# Side-chain substitutions in a minibinder against nucleoside 2-deoxyribosyltransferase

Target, nucleoside 2-deoxyribosyltransferase: MDKKLIYIAHPFGGDDVNVKACEDLVRKLTTNCNNSYVFISPVLNFGHMYVDVDYIDGVNVCLDLLNACDGLLLANAWQTSRGCMAEYAFARAKGITIFSLKDFNL

Starting binder, 87 residues: MNLSEEEKKVLEKIGKADLKKLKKLFKNVEKALAEISDREIREEIFMSAYVLYFAAMQAYAGVSPELKKEYLKLDDEIEAIGKKFFQ

A model of the two together, with the target as the first chain:
């Protein structure tokens, strides 16, 4: 039974508080919803390289990952994050399904 | 990108014109958000404008380093608006 791969759009900005919030969210999602879904976070996967890469190049790498996913999950306060806004715009253009936290009872 | 010098001049002119329109758009968006209390309507207005900015940035920011800098400056301003209205 194939699980759907869900990309988590979570604020980051190079901020360790955001990293910890994202870790807690991934833990909750994986614990509660792992039967049908696998969750992946560009913050946790690429965040350690934040200061090393050009912003547009970093966004495009994240969008390449999102393009390979089955859905986009918008975390709290995503509208305050330029990265999350770009991921939203890309998902709308590509027809990638957009989920909210309420869709996962959070 | 294998653009001629003349093609780059045309795209830079278009990208600057679009940037000017987008700057005006986001000034009006910020004013509108200050007058509208409904969060869903705020989000629709803001993100509809952002989609237009994102398309222009993807099309034109790569034309020259100077144009990229100008688009990213607007990106910073848009993020500030988002932070102001969408905690």
């Amino acid at each position: 039974m194939d699980k759907k791969l869900i990309y988590i759009a979570h604020p980051f900005g190079g901020d360790d508080v955001n990293v910890k919030a994202c870790e807690d969210l991934v833990r909750k999602l994986t614990t509660n919803c792992n039967n049908s879904y696998v969750f992946i976070s560009p913050v946790l996967n690429f965040g350690h390289m934040y200061v090393d890469v050009d912003y547009i190049d970093g966004v495009n790498v994240c969008l390449d990952l999102l393009n390979a996913c089955d859905g986009l999950l918008l975390a709290n306060a995503w509208q305050t994050s330029r990265g999350c806004m770009a991921e939203y715009a890309f998902a709308r253009a590509k027809g990638i399904t957009i989920f909210s936290l309420k869709d996962f009872n959070l | 990108m294998n653009l001629s010098e003349e093609e780059k001049k045309v795209l830079e002119k278009i990208g600057k014109a679009d940037l000017k329109k987008l700057k005006k758009l986001f000034k009006n968006v910020e004013k509108a958000l200050a007058e509208i209390s409904d969060r869903e309507i705020r989000e629709e207005i803001f993100m509809s404008a952002y989609v237009l900015y994102f398309a222009a940035m993807q099309a034109y920011a790569g034309v020259s380093p100077e144009l990229k800098k100008e688009y990213l400056k607007l990106d910073d301003e848009i993020e500030a608006i988002g932070k102001k209205f969408f905690q």

The site was mostly helical. In the starting design, the binder's second helix covered a largely hydrophobic target surface formed by Leu63, Trp78, Met85, Ala86, Tyr88, Ala89 and Phe90. Its third helix ran past the target's Asp54, Tyr55, Ile56, Thr80 and Arg82. All structures were computed, and effects on binding were inferred from those models rather than measured. Each candidate was made from, and compared with, the best design so far.

## The hydrophobic centre and its flanks

The first candidate changed binder Tyr50 to Phe. The tyrosine lay against target Met85, Ala86 and Ala89 and hydrogen-bonded to the Ala86 backbone. The substitution was predicted to destabilize the complex. Phenylalanine kept the same neighbours, so the missing hydroxyl and its bond were a plausible cause in this background.

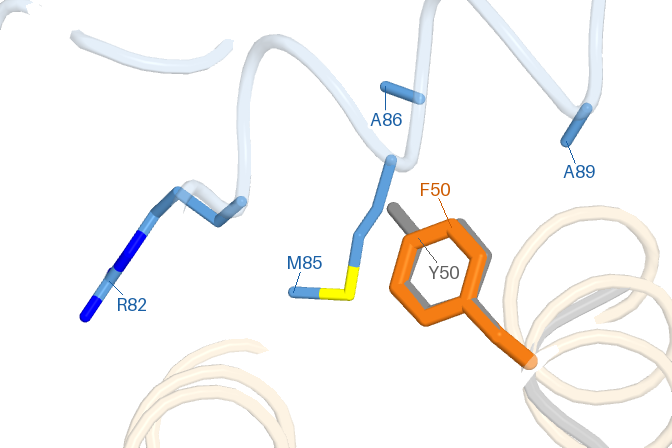
Tyr50 to Phe near target Arg82, Met85, Ala86 and Ala89, with the old side chain gray, the new one orange and target residues blue. The close-ups each come from a single predicted structure, whose polar contacts are dashed; some don't hold up in repeat predictions, and the text doesn't count them.

Binder Leu72, which rested on target Tyr55 and Ile56, was changed to Phe. A weaker binder was expected. The ring still reached both residues, but may have fitted them less well than an aliphatic chain.

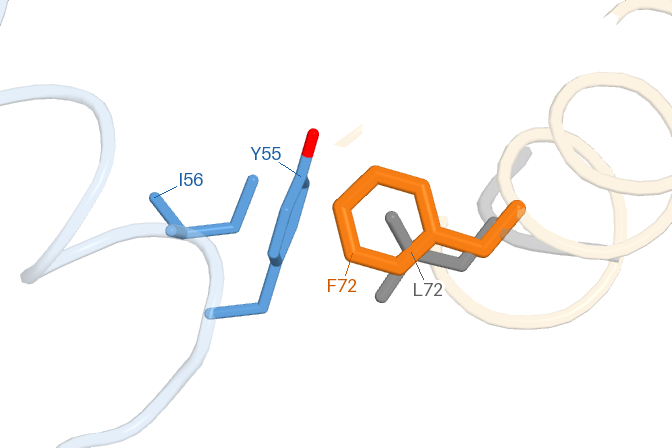
Leu72 to Phe beside target Tyr55 and Ile56.

One candidate combined Met47 to Phe, Val51 to Ala, Leu72 to Thr and Asp76 to Pro. Met47 had touched the target's Trp78, Met85 and Tyr88, Val51 its Ala89, and Leu72 its Tyr55 and Ile56, while Asp76 formed a salt bridge with its Arg82. The set was predicted to destabilize the complex greatly, and no reliable binding arrangement emerged. Proline could have disrupted the third helix, although its effect was not isolated.

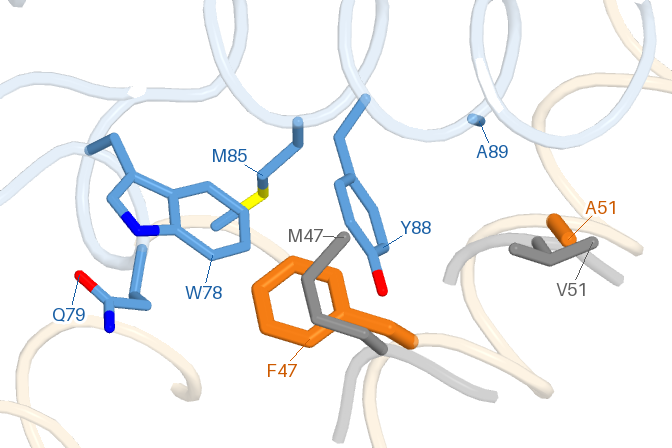
Met47 to Phe and Val51 to Ala near target Trp78, Gln79, Met85, Tyr88 and Ala89.

Binder Asp75, which leaned on target Arg82 and formed a salt bridge with it, was changed to Phe. This candidate was expected to be a much weaker binder. Its position on the target was uncertain, probably because a bulky ring made a poor partner for arginine at this polar spot.

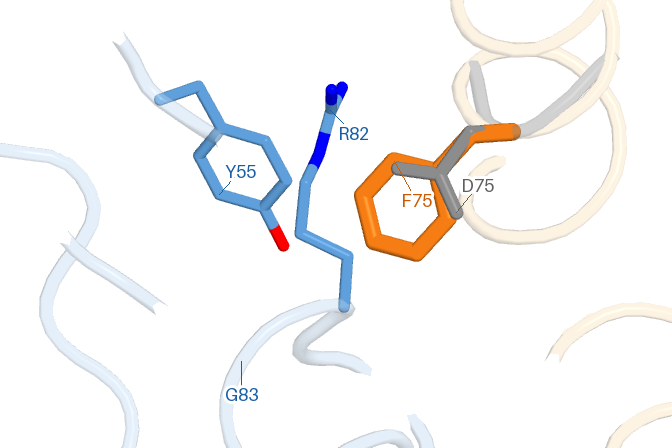
Asp75 to Phe, overlaid on the earlier design's pose, with target Tyr55, Arg82 and Gly83.

## The Gln79 edge and the second helix

Binder Arg39 only grazed target Gln79. Changing Arg39 to Phe was predicted to stabilize the complex, and the substitution was carried forward. The ring also made only marginal contact, but binder Glu43 now lay against Gln79 as well as hydrogen-bonding to it. The benefit may therefore have been indirect.

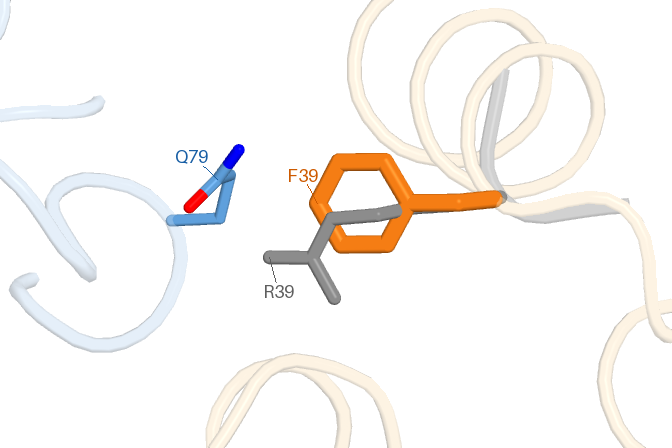
Arg39 to Phe near target Gln79.

The next candidate carried Met47 to Val, Tyr50 to Leu, Gln58 to Ser and Gln87 to Asn. Met47 and Tyr50 had together covered the target's Trp78, Met85, Ala86, Tyr88 and Ala89. Gln58 had brushed its Asn60 and Leu63, and Gln87 its Thr80. Severe destabilization was predicted, with no dependable placement of the binder. Shrinking both central side chains may have left the interface underfilled.

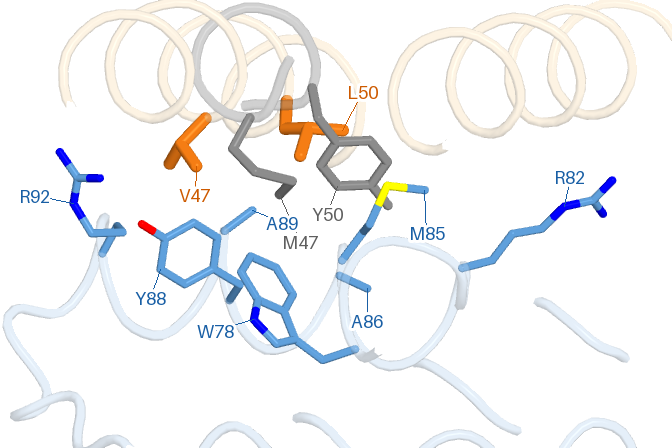
Tyr50 to Leu and Met47 to Val among target Trp78, Arg82, Met85, Ala86, Tyr88, Ala89 and Arg92.

Phe54 to Tyr, Gln58 to Asn, Leu72 to Thr and Lys83 to Arg were then made together. Binder Phe54 had nestled among target Leu63, Ala86, Ala89 and Phe90. Gln58 had skimmed the target's Asn60 and Leu63, Leu72 met its Tyr55 and Ile56, and Lys83 met its Thr80. A far weaker binder was expected, and the model did not settle on a trustworthy complex. Burying a hydroxyl at position 54 was one possible cost among several.

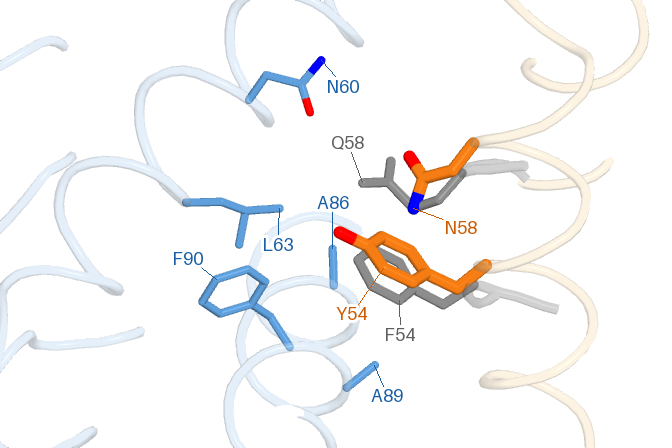
Phe54 to Tyr and Gln58 to Asn near target Asn60, Leu63, Ala86, Ala89 and Phe90.

Tyr50 to Phe was repeated with Phe39 present, the tyrosine still touching target Met85, Ala86 and Ala89 and bonding to the Ala86 backbone. The candidate was predicted to destabilize the complex. As before, the ring contacts survived and the hydrogen bond did not.

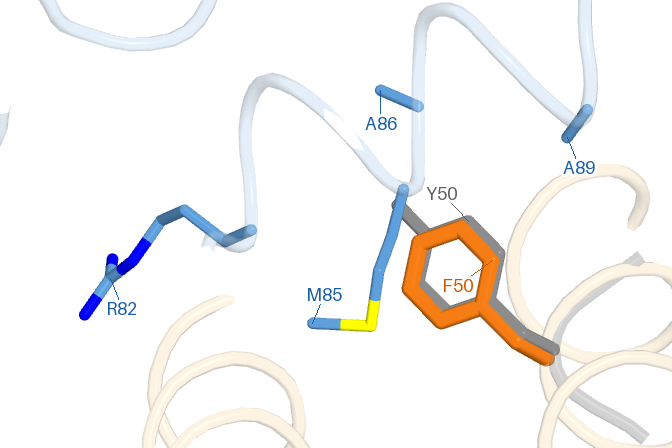
Tyr50 to Phe with target Arg82, Met85, Ala86 and Ala89.

Binder Phe39, at the fringe of target Gln79, was changed to Asn. The result was expected to be a weaker binder. Asparagine made no lasting contact with the target. Both comparisons at this position favored phenylalanine, though its sparse contact did little to explain why.

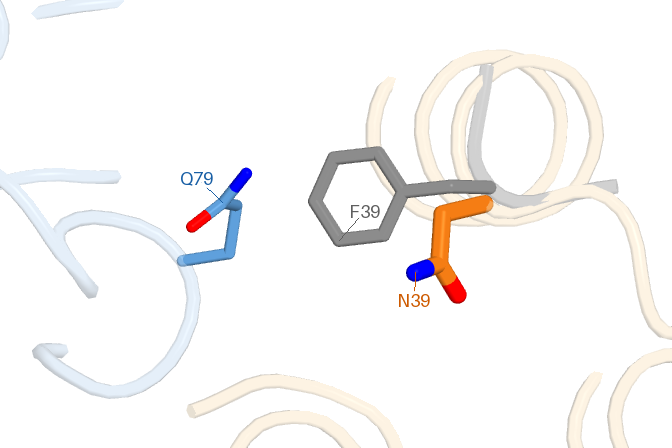
Phe39 to Asn near target Gln79.

## The Tyr55–Ile56 patch and polar contacts

Binder Leu72, still against target Tyr55 and Ile56, was changed to Met. This was predicted to stabilize the complex and became the best design so far. Methionine kept both partners. Elsewhere, binder Gln58 gained a hydrogen bond to target Asn60, while binder Asp75 no longer leaned on target Arg82 but retained the salt bridge. The flexible chain may have let the helices settle more favorably.

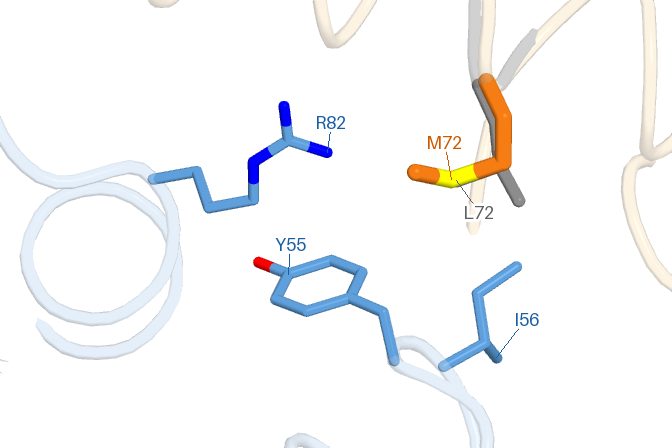
Leu72 to Met with target Tyr55, Ile56 and Arg82.

Another candidate combined Glu43 to Thr, Gln58 to Met, Met72 to Leu and Asp75 to Ala. Glu43 had touched the target's Trp78 and Gln79, hydrogen-bonding to the latter. Gln58 had bonded to its Asn60, Met72 covered its Tyr55 and Ile56, and Asp75 paired with its Arg82. The combination was expected to give a weaker binder. Thr43 kept the Trp78 contact and the Gln79 bond, but Met58 and Ala75 hardly reached their partners, and Leu72 met only Tyr55. A new contact between binder Ile78 and target Met85 apparently did not offset these losses.

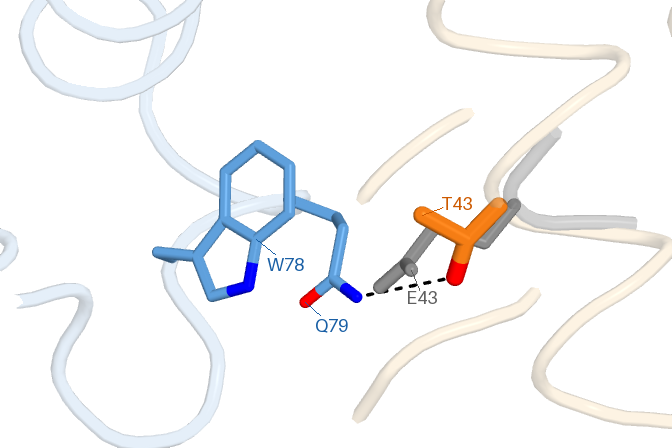
Glu43 to Thr beside target Trp78 and Gln79.

## The surface around Met85 and Arg82

Tyr50 to Phe was made on the design carrying Phe39 and Met72. Here the tyrosine touched target Met85, Ala86 and Ala89 without a detectable hydrogen bond. The prediction was for strong destabilization. Phenylalanine kept the same contacts, so they did not explain the result, and the lost bond could not be the whole account at this position.

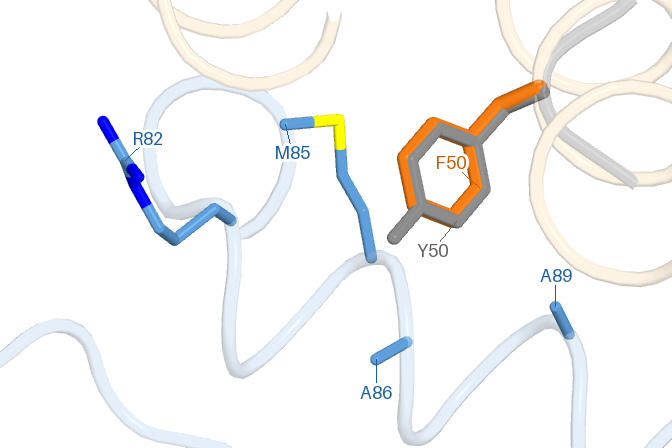
Tyr50 to Phe against target Arg82, Met85, Ala86 and Ala89.

Val51 to Trp was combined with Gln58 to Thr, Gly82 to His and Lys83 to Ser. Binder Val51 had touched target Ala89, and Gln58 had bonded to target Asn60. Binder Gly82 had lain just within reach of the target's Gln79 and Thr80, with Lys83 against that Thr80. The candidate was expected to be a much weaker binder and could not be placed reliably. Crowding by tryptophan or histidine was a possible cause.

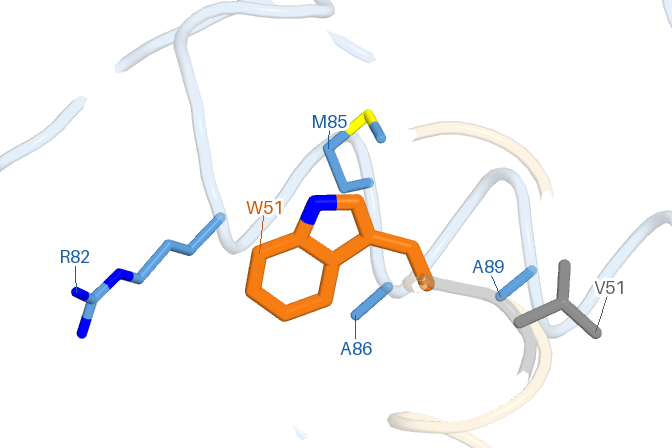
Val51 to Trp near target Arg82, Met85, Ala86 and Ala89.

A further candidate carried Glu43 to Trp, Phe46 to Trp, Gln58 to Leu and Glu79 to Trp. Glu43 had engaged the target's Trp78 and Gln79, Phe46 its Met85, and Gln58 its Asn60. Binder Glu79 had touched target Met85 and held target Arg82 through a salt bridge and a backbone hydrogen bond. These substitutions were predicted to destabilize the complex severely, leaving its geometry unresolved. Added bulk and lost polar partners probably both contributed.

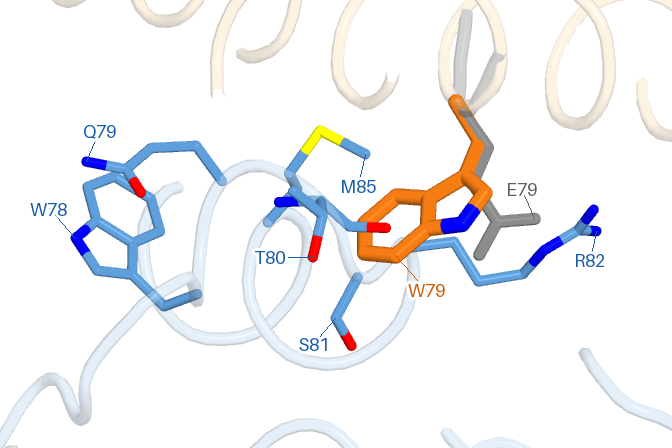
Glu79 to Trp, overlaid on the earlier design's pose, with target Trp78, Gln79, Thr80, Ser81, Arg82 and Met85.

Binder Asp75, salt-bridged to target Arg82, was changed to Ser. A far weaker binder was expected. Serine scarcely reached the arginine, and the binder also lost Glu79's salt bridge to Arg82 and Gln58's bond to target Asn60. In this background, the aspartate seemed to support a wider polar network.

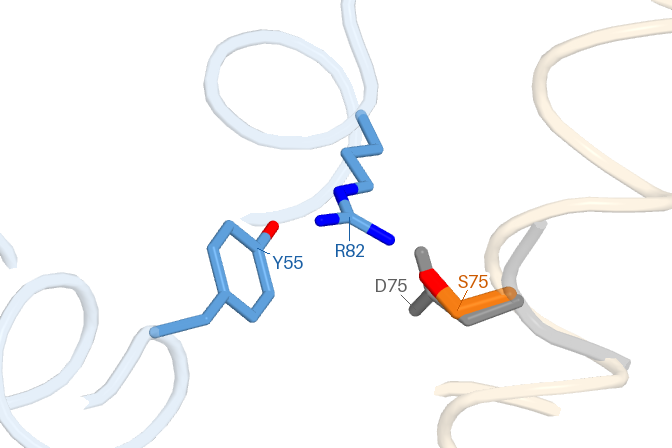
Asp75 to Ser with target Tyr55 and Arg82.

Phe46 to Asn, Tyr50 to Ile, Val51 to Ile and Ile78 to Leu were introduced together. Binder Phe46 and Tyr50 had rested on target Met85, which binder Ile78 only brushed. Tyr50 also met the target's Ala86 and, with Val51, its Ala89. A large loss of stability was predicted, and no credible binding mode remained. Removing both aromatic rings may have stripped too much cover from Met85.

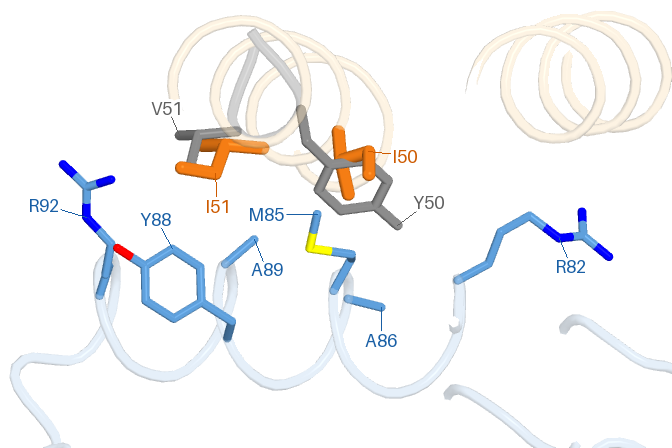
Tyr50 to Ile and Val51 to Ile near target Arg82, Met85, Ala86, Tyr88, Ala89 and Arg92.

Binder Tyr50, lying over target Met85, Ala86 and Ala89, was changed to Arg. This candidate was expected to be a much weaker binder, and its docking was uncertain. A positive charge probably suited neither the nonpolar surface nor the nearby target Arg82.

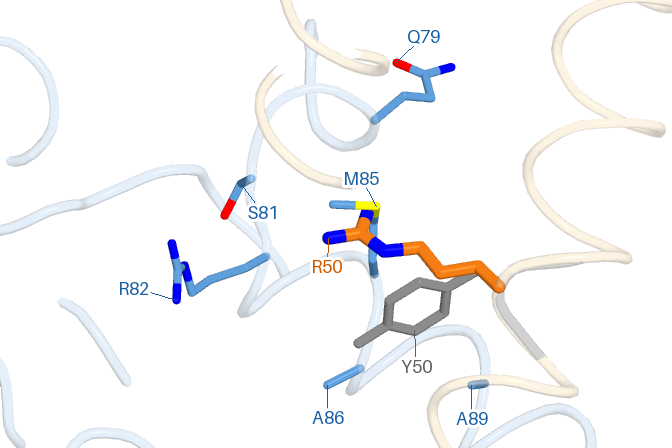
Tyr50 to Arg, overlaid on the earlier design's pose, with target Gln79, Ser81, Arg82, Met85, Ala86 and Ala89.

Asp18 to Phe was combined with Tyr50 to Phe, Met72 to Val and Asp75 to Ser. Asp18, in the binder's first helix, had no persistent target contact. Tyr50 had touched the target's Met85, Ala86 and Ala89, Met72 its Tyr55 and Ile56, and Asp75 had paired with its Arg82. Together the substitutions were predicted to stabilize the complex, and all were kept.

Phe18 stayed off the target, Phe50 retained the tyrosine's neighbours, and Val72 touched only Ile56. Ser75 now lay against Tyr55 and hydrogen-bonded to Arg82, while binder Lys68 gained a salt bridge to target Asp57. Phe50 and Ser75 had each been unfavorable alone, so the gain apparently depended on context. The smaller valine may have let serine approach Tyr55, but no substitution could be credited individually.

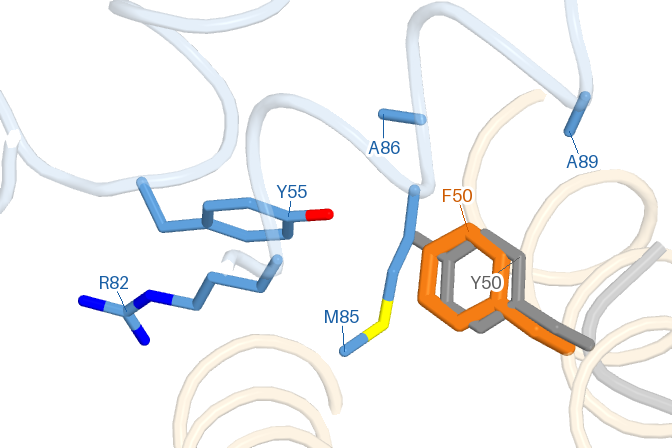
Tyr50 to Phe with target Tyr55, Arg82, Met85, Ala86 and Ala89.

## The resulting interface

This last candidate was the best overall. It had a confidently modelled interface and was expected to be a far stronger binder than the starting design, from which it differed by Asp18 to Phe, Arg39 to Phe, Tyr50 to Phe, Leu72 to Val and Asp75 to Ser.

Final binder: MNLSEEEKKVLEKIGKAFLKKLKKLFKNVEKALAEISDFEIREEIFMSAFVLYFAAMQAYAGVSPELKKEYVKLSDEIEAIGKKFFQ

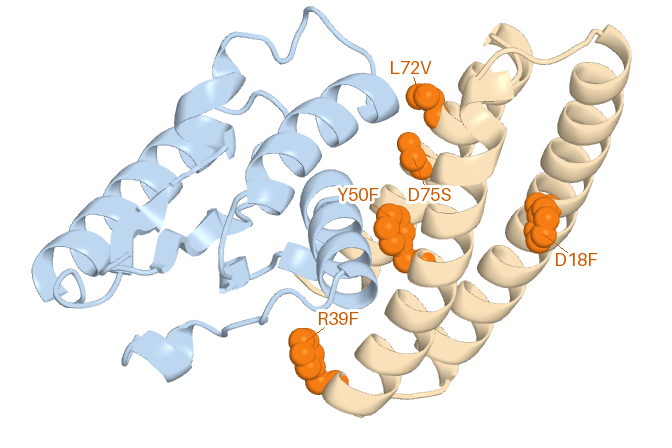
The final complex, with the target pale blue, the binder pale orange and side chains that differ from the start as orange spheres.

The predictions favored a hydrophobic second helix. Binder Phe46, Met47, Val51, Phe54 and an aromatic ring at position 50 covered the target surface from Trp78 and Met85 to Leu63 and Phe90. Tyrosine was preferred at position 50 in single substitutions, with phenylalanine accepted only in combination. Position 72 suited an aliphatic side chain against target Ile56, and phenylalanine was favored at peripheral position 39.

Around this core, the models favored polar partners. Binder Asp76 and Glu79 paired with target Arg82, helped by aspartate at position 75 or, in the final context only, serine. Binder Glu43 bonded to target Gln79, Gln58 to target Asn60, and Lys68 to target Asp54 and Asp57. The predictions argued against arginine at position 50, phenylalanine at 72 or 75, and removing the charge at 75 on its own. They also disfavored combinations that resized core side chains or put proline in the third helix.